Side-chain swaps in a minibinder against an actinomycete acyl carrier protein

The starting design is a 69-residue minibinder that sits against a helical stretch, and the neighboring loops, of an acyl carrier protein from Actinomycetes. All structures and binding effects here are inferred by computation, not observed in experiments.

Target sequence: MAEFTLDDIRRILRASGGVDEQTDLDGEHFADTSFADLGYDSLALLELVNRIEREYGIQIPDGDLSHTQTPREALTYVHARLTEARV

Starting design: SPEESIKLLAKALEEFGFVVLKEEDDRVTLLRKGRTYILFAENENILKLVSDDGIEMVFPVSSVYRYLQ

The predicted pose of the binder on its target:
Amino acid sequence: MAEFTLDDIRRILRASGGVDEQTDLDGEHFADTSFADLGYDSLALLELVNRIEREYGIQIPDGDLSHTQTPREALTYVHARLTEARV
Amino acid sequence: SPEESIKLLAKALEEFGFVVLKEEDDRVTLLRKGRTYILFAENENILKLVSDDGIEMVFPVSSVYRYLQ
Repeated sequence: MAEFTLDDIRRILRASGGVDEQTDLDGEHFADTSFADLGYDSLALLELVNRIEREYGIQIPDGDLSHTQTPREALTYVHARLTEARV
Repeated sequence: SPEESIKLLAKALEEFGFVVLKEEDDRVTLLRKGRTYILFAENENILKLVSDDGIEMVFPVSSVYRYLQ
């Protein structure tokens, strides 16, 4: 059983390209820096959401996650959705 | 051109579950998860996707071409 973690978010973001792979994604502040401030736009967020929906079998309504949020907020959101799916 | 960038982004958006409903010279209408979106060029450098209930997504034109390449 795979847990959804910050490393999963890093993995998906790294695959989308366009970011220094060692500095921003592994930094101490990664979890609390917005996706926009990390350099990710709405396309990158659509890809992230799409990958999460496919890998974890959940649906994320448009607007619930956006590039103005942080990875920690996305992690918390997805965990809540995964808990709902198991009930 | 803005028209070309709009068409390229619309095609990329189909990979994310958007369905193109209508294509016009200066905008594309799309549907996703029960929302209707209008995709248009705000200027030569910025594309916007705006839903009928206020969700707004901003796509720099440079990011669209970089993403597709």

The binder's Phe16, Phe18, Met57, Phe59 and Tyr67 cover a patch centered on target Leu43 and Leu46. On one side, binder Arg32, Arg35, Tyr37 and Ile55 gather around target Asp62, while binder Lys33 reaches target Glu53 and Ile60. On the other, binder Pro60 and Ser63 meet target Asp41, and the backbone of binder Val58 hydrogen bonds to target Ser42. Each mutant is made from and compared with the template, meaning the best design so far.

R32V+K33V+M57L is predicted to be strongly deleterious. In the template, Arg32 and Lys33 form salt bridges with target Asp62 and Glu53, respectively, and Met57 lies against target Ser42 and Leu46. The mutant cannot be placed reliably. Valine offers those acids no polar partner, a plausible cause, though the swaps cannot be judged separately.

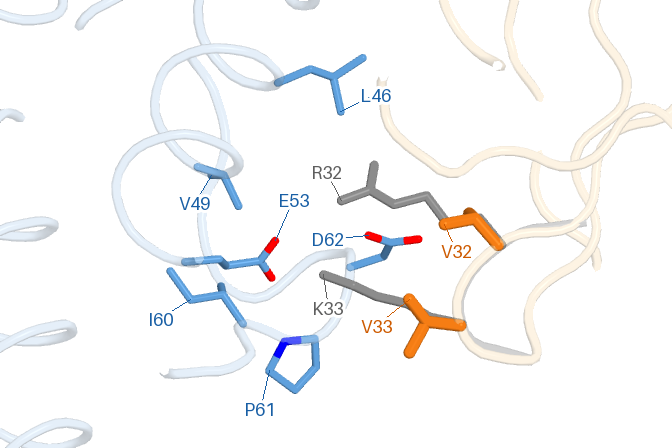
K33V and R32V laid onto the template's pose near target Glu53, Ile60 and Asp62, with old side chains gray, new ones orange and target residues blue. Here and below, any dashes link polar atoms that lie close in one sampled model; some don't hold up in repeat predictions, and the text doesn't count them.

With L9F+M57I+S63Q, predicted binding is weaker. Binder Leu9, in the first helix, only grazes target Leu43, while Ser63, in the second, hydrogen bonds to target Asp41. Both grow larger, and flexible Met57 becomes a branched residue. Poorer fit is possible, but there is no dependable model of the complex to show it.

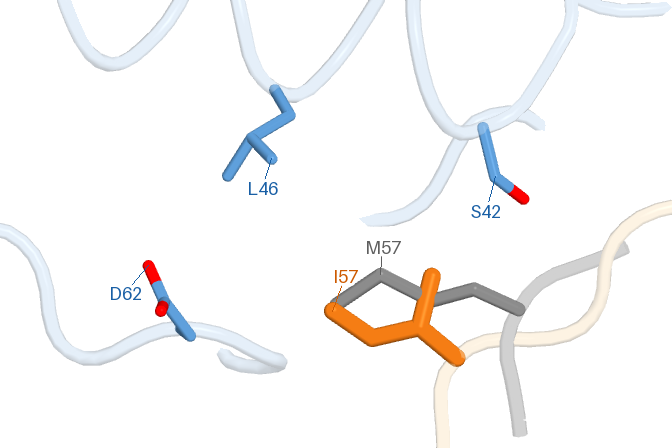
M57I beside target Ser42, Leu46 and Asp62.

F16L+Y67D is predicted to be neutral, and the template stays. Leu16 retains target Glu47 and Asn50 but no longer reaches Leu46, and Asp67 gives up the tyrosine's contact with target Leu43. Binder Arg32 gains a salt bridge to target Glu53, which may offset the lost packing.

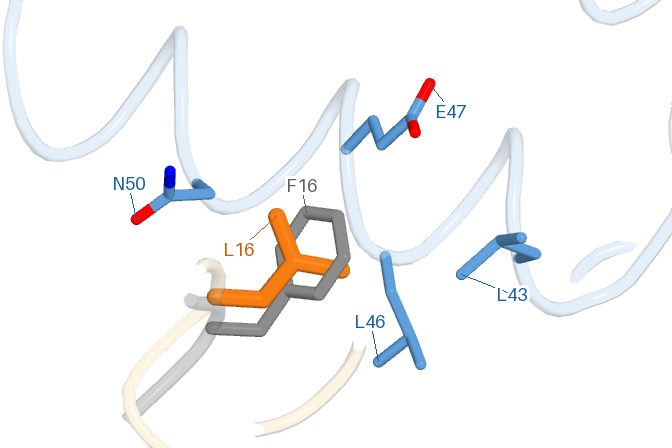
F16L among target Leu43, Leu46, Glu47 and Asn50.

R32P+I55V is predicted to diminish binding sharply. Both original residues rest against target Asp62, and the mutant has no trustworthy placement. Position 32 lies in the binder's second strand, where proline, lacking a backbone NH, could disturb the sheet. The shorter side chain at 55 may also contribute.

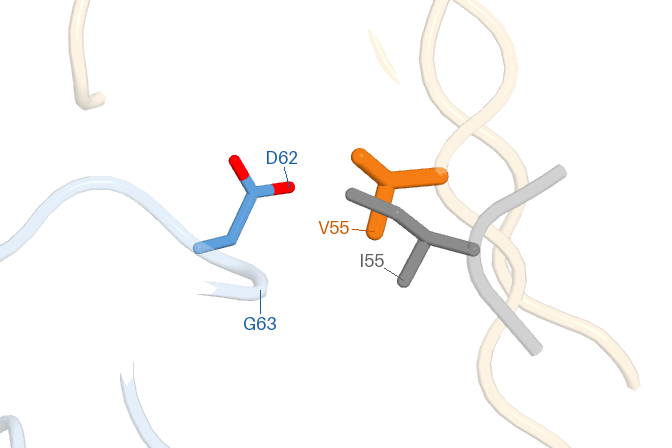
I55V next to target Asp62 and Gly63.

F16L+R35D+I55K leaves predicted binding about the same and is not kept. Asp35 loses the arginine's hydrogen bond to the backbone of target Asp62, but Lys55 now bonds to that backbone, possibly compensating. Leu16 touches target Leu46 and Glu47. Elsewhere, binder Met57 shifts from target Ser42 to Asp62, and binder Arg66 pairs with target Asp41.

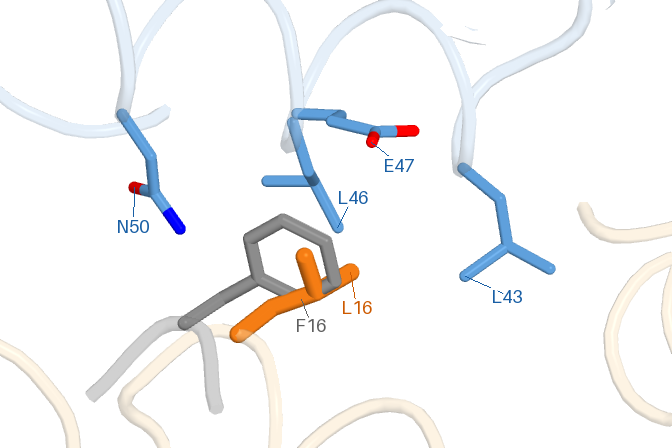
F16L with target Leu43, Leu46, Glu47 and Asn50 nearby.

E15D+R32H is predicted to be beneficial and becomes the template. His32 replaces the arginine's salt bridge and packing at target Asp62 with a hydrogen bond. Asp15 brushes target Asn50, where the glutamate had no lasting contact, and binder Arg66 settles against target Gly18. A compact polar residue may suit position 32, although Asp15 could share the credit.

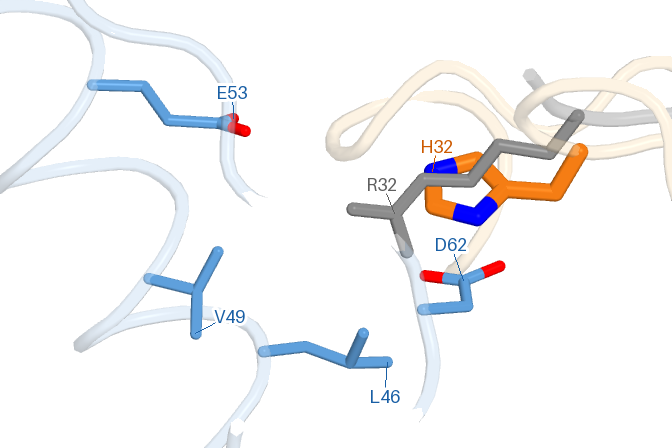
R32H near target Leu46, Val49, Glu53 and Asp62.

H32W+S63E is computed to be highly unfavorable. The template's His32 and Ser63 hydrogen bond to target Asp62 and Asp41, respectively. No reliable arrangement emerges for the mutant, but tryptophan may be too bulky at the first site, and glutamate would put like charges together at the second.

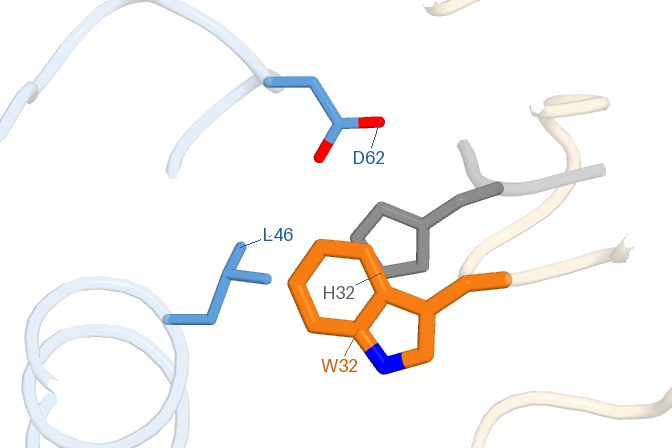
H32W beside target Leu46 and Asp62.

The F18L+M57S mutant is predicted to bind worse. Leu18, in a loop, hardly reaches target Leu46, which the phenylalanine covered, and Ser57 keeps only a faint touch on target Ser42. Binder Phe59 also loses target Leu46, and binder Pro60 leaves target Asp41. The smaller side chains probably strip too much cover from the hydrophobic patch, despite new packing between binder Leu9 and target Leu43.

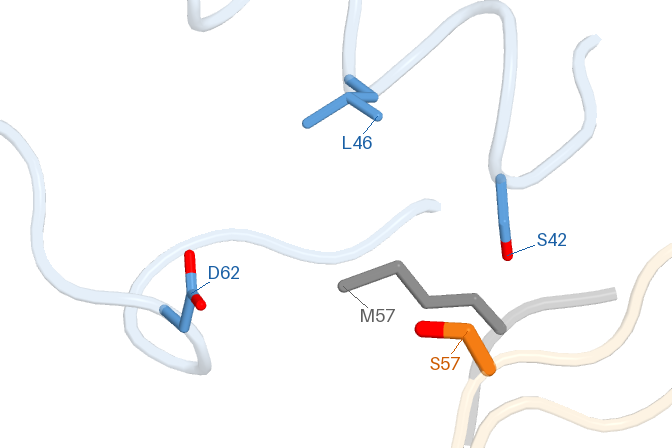
M57S facing target Ser42, Leu46 and Asp62.

F16W+R66D+Y67M is predicted to be deleterious. Trp16 meets the same target residues as the phenylalanine, and Met67 still lies against target Leu43, while Asp66 drops the arginine's contact with target Gly18. With so little altered, the contacts do not clearly explain the result.

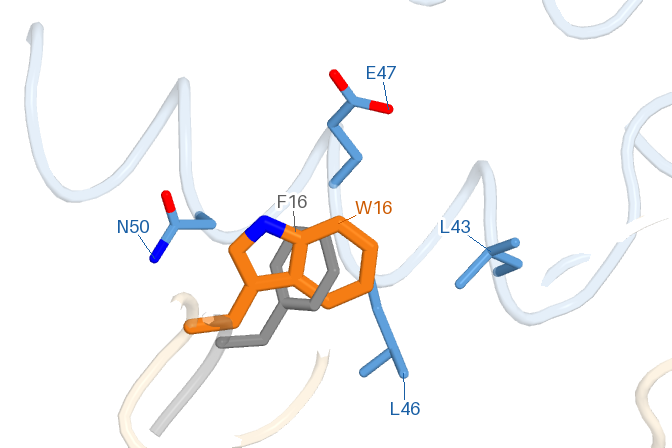
F16W against target Leu43, Leu46, Glu47 and Asn50.

For K33R+V58T+F59I, predicted binding is weaker. Arg33 preserves the salt bridge to target Glu53 and the hydrogen bond to the backbone of target Ile60, though not the lysine's packing against target Asp62. In the fifth strand, Thr58 loses the backbone hydrogen bond to target Ser42, and Ile59 holds only target Leu43, whereas the ring also spanned Ser42 and Leu46. A loosened strand is a reasonable explanation.

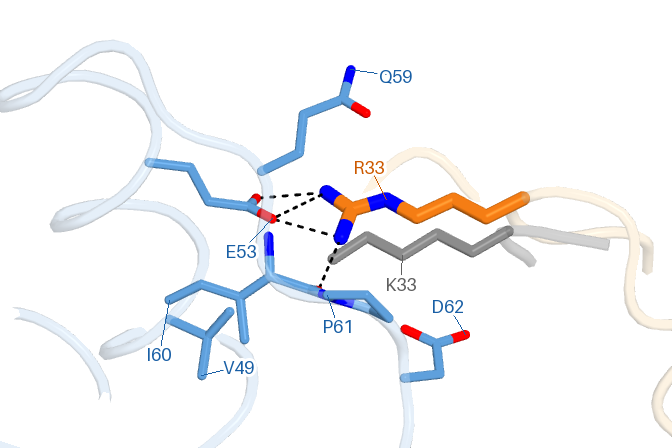
K33R near target Glu53, Ile60 and Asp62.

M57F+S63K is computed to be unfavorable. Phe57 covers target Ser42 and Leu46 as methionine did, but Lys63 scarcely meets target Asp41, the serine's hydrogen-bond partner. Binder Pro60 and Arg66 also lose their hold on target Asp41 and Gly18. A positive charge near an acid does not guarantee a salt bridge, and lysine may simply be too long here.

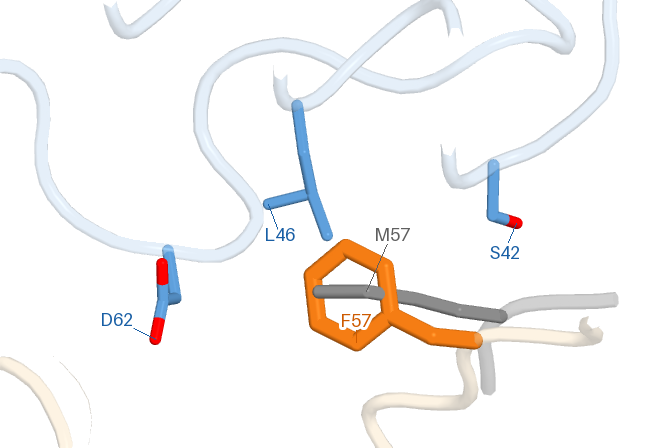
M57F alongside target Ser42, Leu46 and Asp62.

The K33Q+M57T+V64R mutant is predicted to bind far worse. Its position on the target is uncertain, so only the old contacts offer clues. Gln33 lacks the charge to pair with target Glu53, Thr57 has less reach toward target Leu46, and Arg64 introduces a charge where valine skimmed target Leu43. Any of these could contribute.

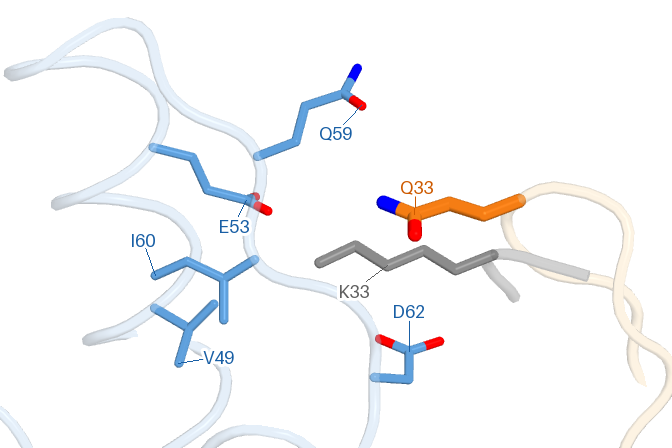
K33Q with target Glu53, Ile60 and Asp62.

F16Y+H32R+R66K is predicted to diminish binding. Tyr16 keeps the ring's packing and adds a hydrogen bond to target Glu47, Arg32 restores the salt bridge to target Asp62, and Lys66 retains only a light touch on target Gly18. The contacts hardly explain the decline, although polar groups must shed water to pair, so new bonds need not bring a net gain.

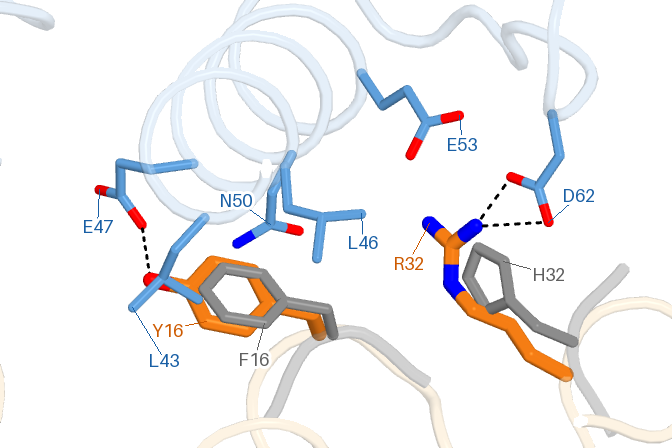
F16Y and H32R near target Leu46, Glu47, Asn50 and Asp62.

L31E+P60N+R66E is predicted to boost binding greatly and becomes the template. Where Pro60 leaned on target Asp41, Asn60 hydrogen bonds to it through its backbone, plausibly using the NH that proline lacks. Binder Val58 also gains contact with target His67. Position 31 has no persistent target contact before or after, and Glu66 only grazes target Gly18, against which the arginine packed. The freed backbone is an attractive explanation, but no mutant tests that swap alone.

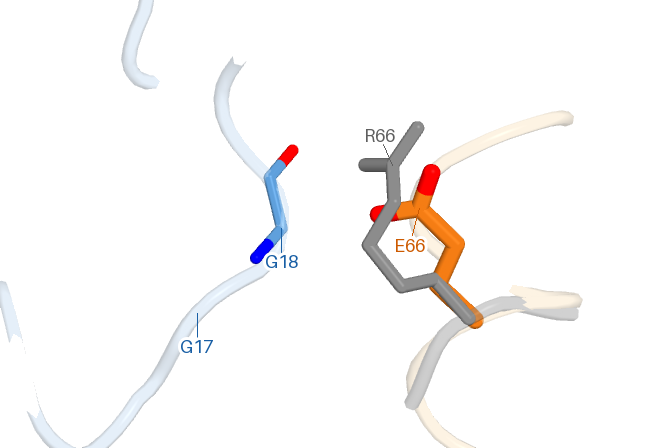
R66E beside target Gly17 and Gly18.

With F16Q+H32Y, predicted binding is much weaker. Gln16 hydrogen bonds to target Asn50 and still touches Glu47, but abandons target Leu43 and Leu46. Tyr32 also bonds to target Asn50, while merely resting against Asp62, the histidine's hydrogen-bond partner. The new polar contacts seem a poor exchange for those lost.

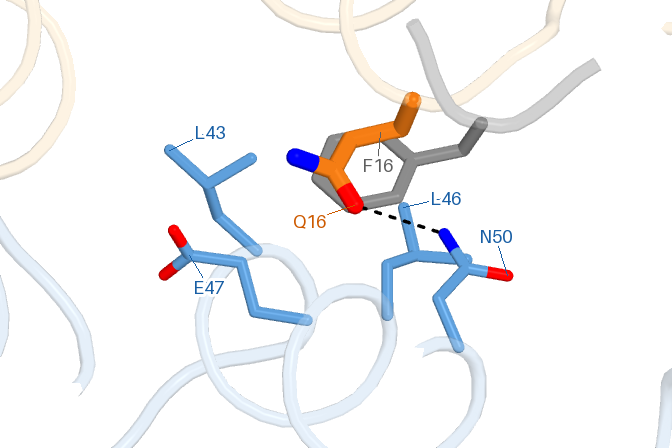
F16Q facing target Leu43, Leu46, Glu47 and Asn50.

I55L+M57R is predicted to be strongly deleterious. Leu55 keeps the isoleucine's contacts with target Asp62 and Gly63. Arg57 stays on target Ser42 but leaves Leu46 and forms a salt bridge with Asp62, while binder Val58 loses target His67. This suggests that position 57 serves better covering the leucine than adding another partner for the acid.

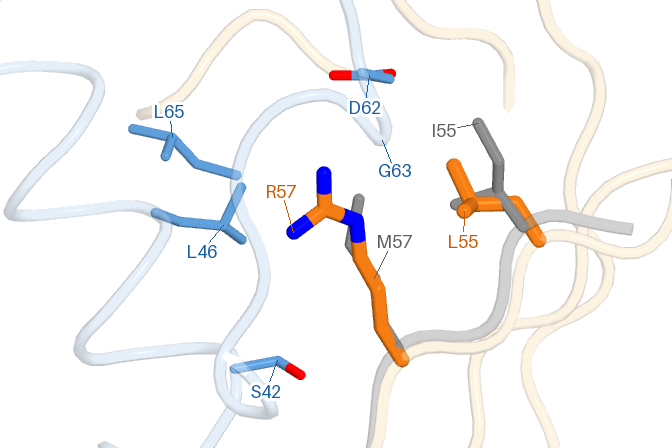
M57R and I55L near target Ser42, Leu46, Asp62 and Gly63.

P2I+E14K+Y65I is predicted to be neutral and is not carried forward. None of these helical positions holds a steady contact with the target, before or after, which fits the result. Binder Asn60 picks up a further hydrogen bond to target Asp41 without evident benefit.

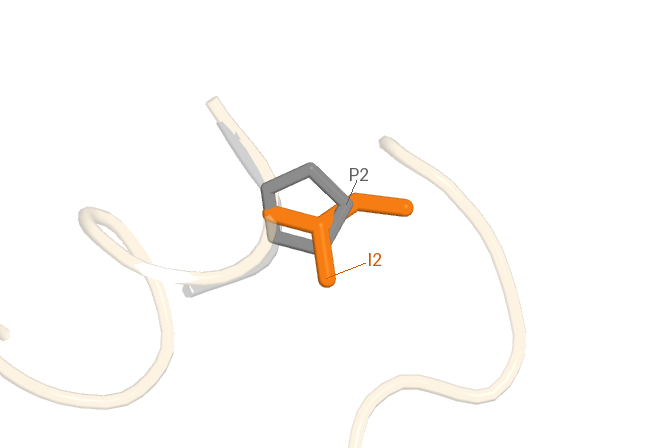
P2I, with no target residue close enough to draw.

N60V+S63L+Y67H is computed to be unfavorable. Val60 keeps the backbone hydrogen bond to target Asp41, so that bond does not require asparagine. Leu63 trades the serine's hydrogen bond for packing against target Gly18 and Asp41, and His67 keeps target Leu43 but loses Glu47. A greasy group beside a carboxylate and a smaller ring may both carry a cost.

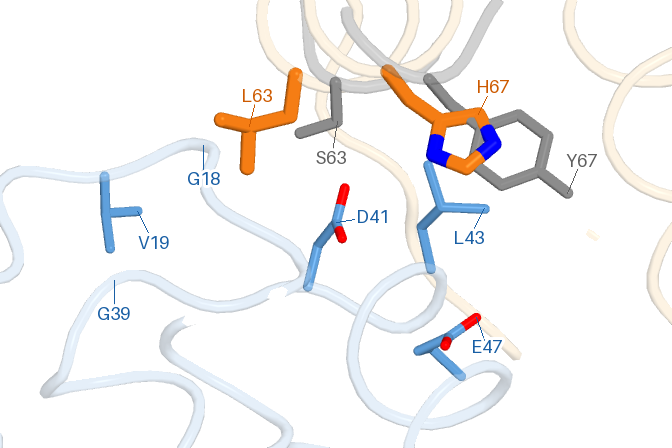
S63L and Y67H among target Gly18, Asp41, Leu43 and Glu47.

The H32R+K33F mutant is predicted to bind far worse, and it docks differently. Arg32 pairs with target Asp41, whereas histidine bonded to Asp62. Phe33 lies on target Gly17 and Gly18, having left the lysine's partners Glu53, Ile60 and Asp62. Since Arg32 is compatible with the original orientation in the starting design, losing Lys33 is the likelier cause.

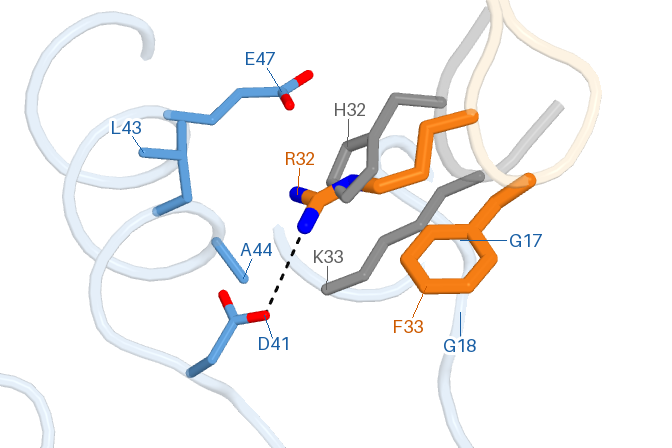
K33F and H32R, with the old binder laid onto the new pose, near target Gly17, Gly18 and Asp41.

The best design overall is the start plus E15D+L31E+R32H+P60N+R66E. Its predicted binding is far stronger than the starting design's, and its interface is modelled with confidence.

Final design: SPEESIKLLAKALEDFGFVVLKEEDDRVTLEHKGRTYILFAENENILKLVSDDGIEMVFNVSSVYEYLQ

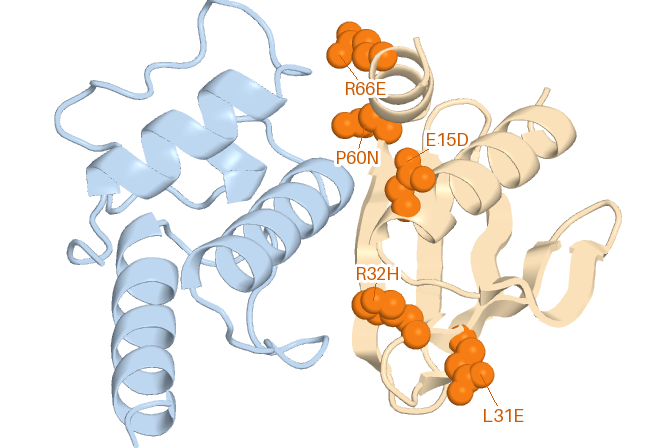
The final complex, with the target pale blue, the binder pale orange and side chains that differ from the start as orange spheres.

Against this target, the predictions favor a hydrophobic center with well-fitted polar groups on either side, though the swaps came in groups and each preference is an inference. Binder Phe16, Phe18, Met57, Phe59 and Tyr67 supply large side chains over target Leu43 and Leu46. Leucine at 16 and aspartate at 67 are tolerated in the combinations tried, whereas every mutant that replaces Met57 is predicted to bind worse.

On one flank, the predictions favor a positive residue at binder position 33, preferably lysine, for target Glu53, with binder His32, Arg35, Tyr37 and Ile55 around target Asp62. On the other, they favor binder backbone at 58 and 60 available to bond with target Ser42 and Asp41, and a small hydrogen-bond donor such as serine at 63. They argue against proline or bulky aromatics at 32, uncharged residues at 33, long side chains at 63, and giving up cover of the target's leucines for extra hydrogen bonds or salt bridges.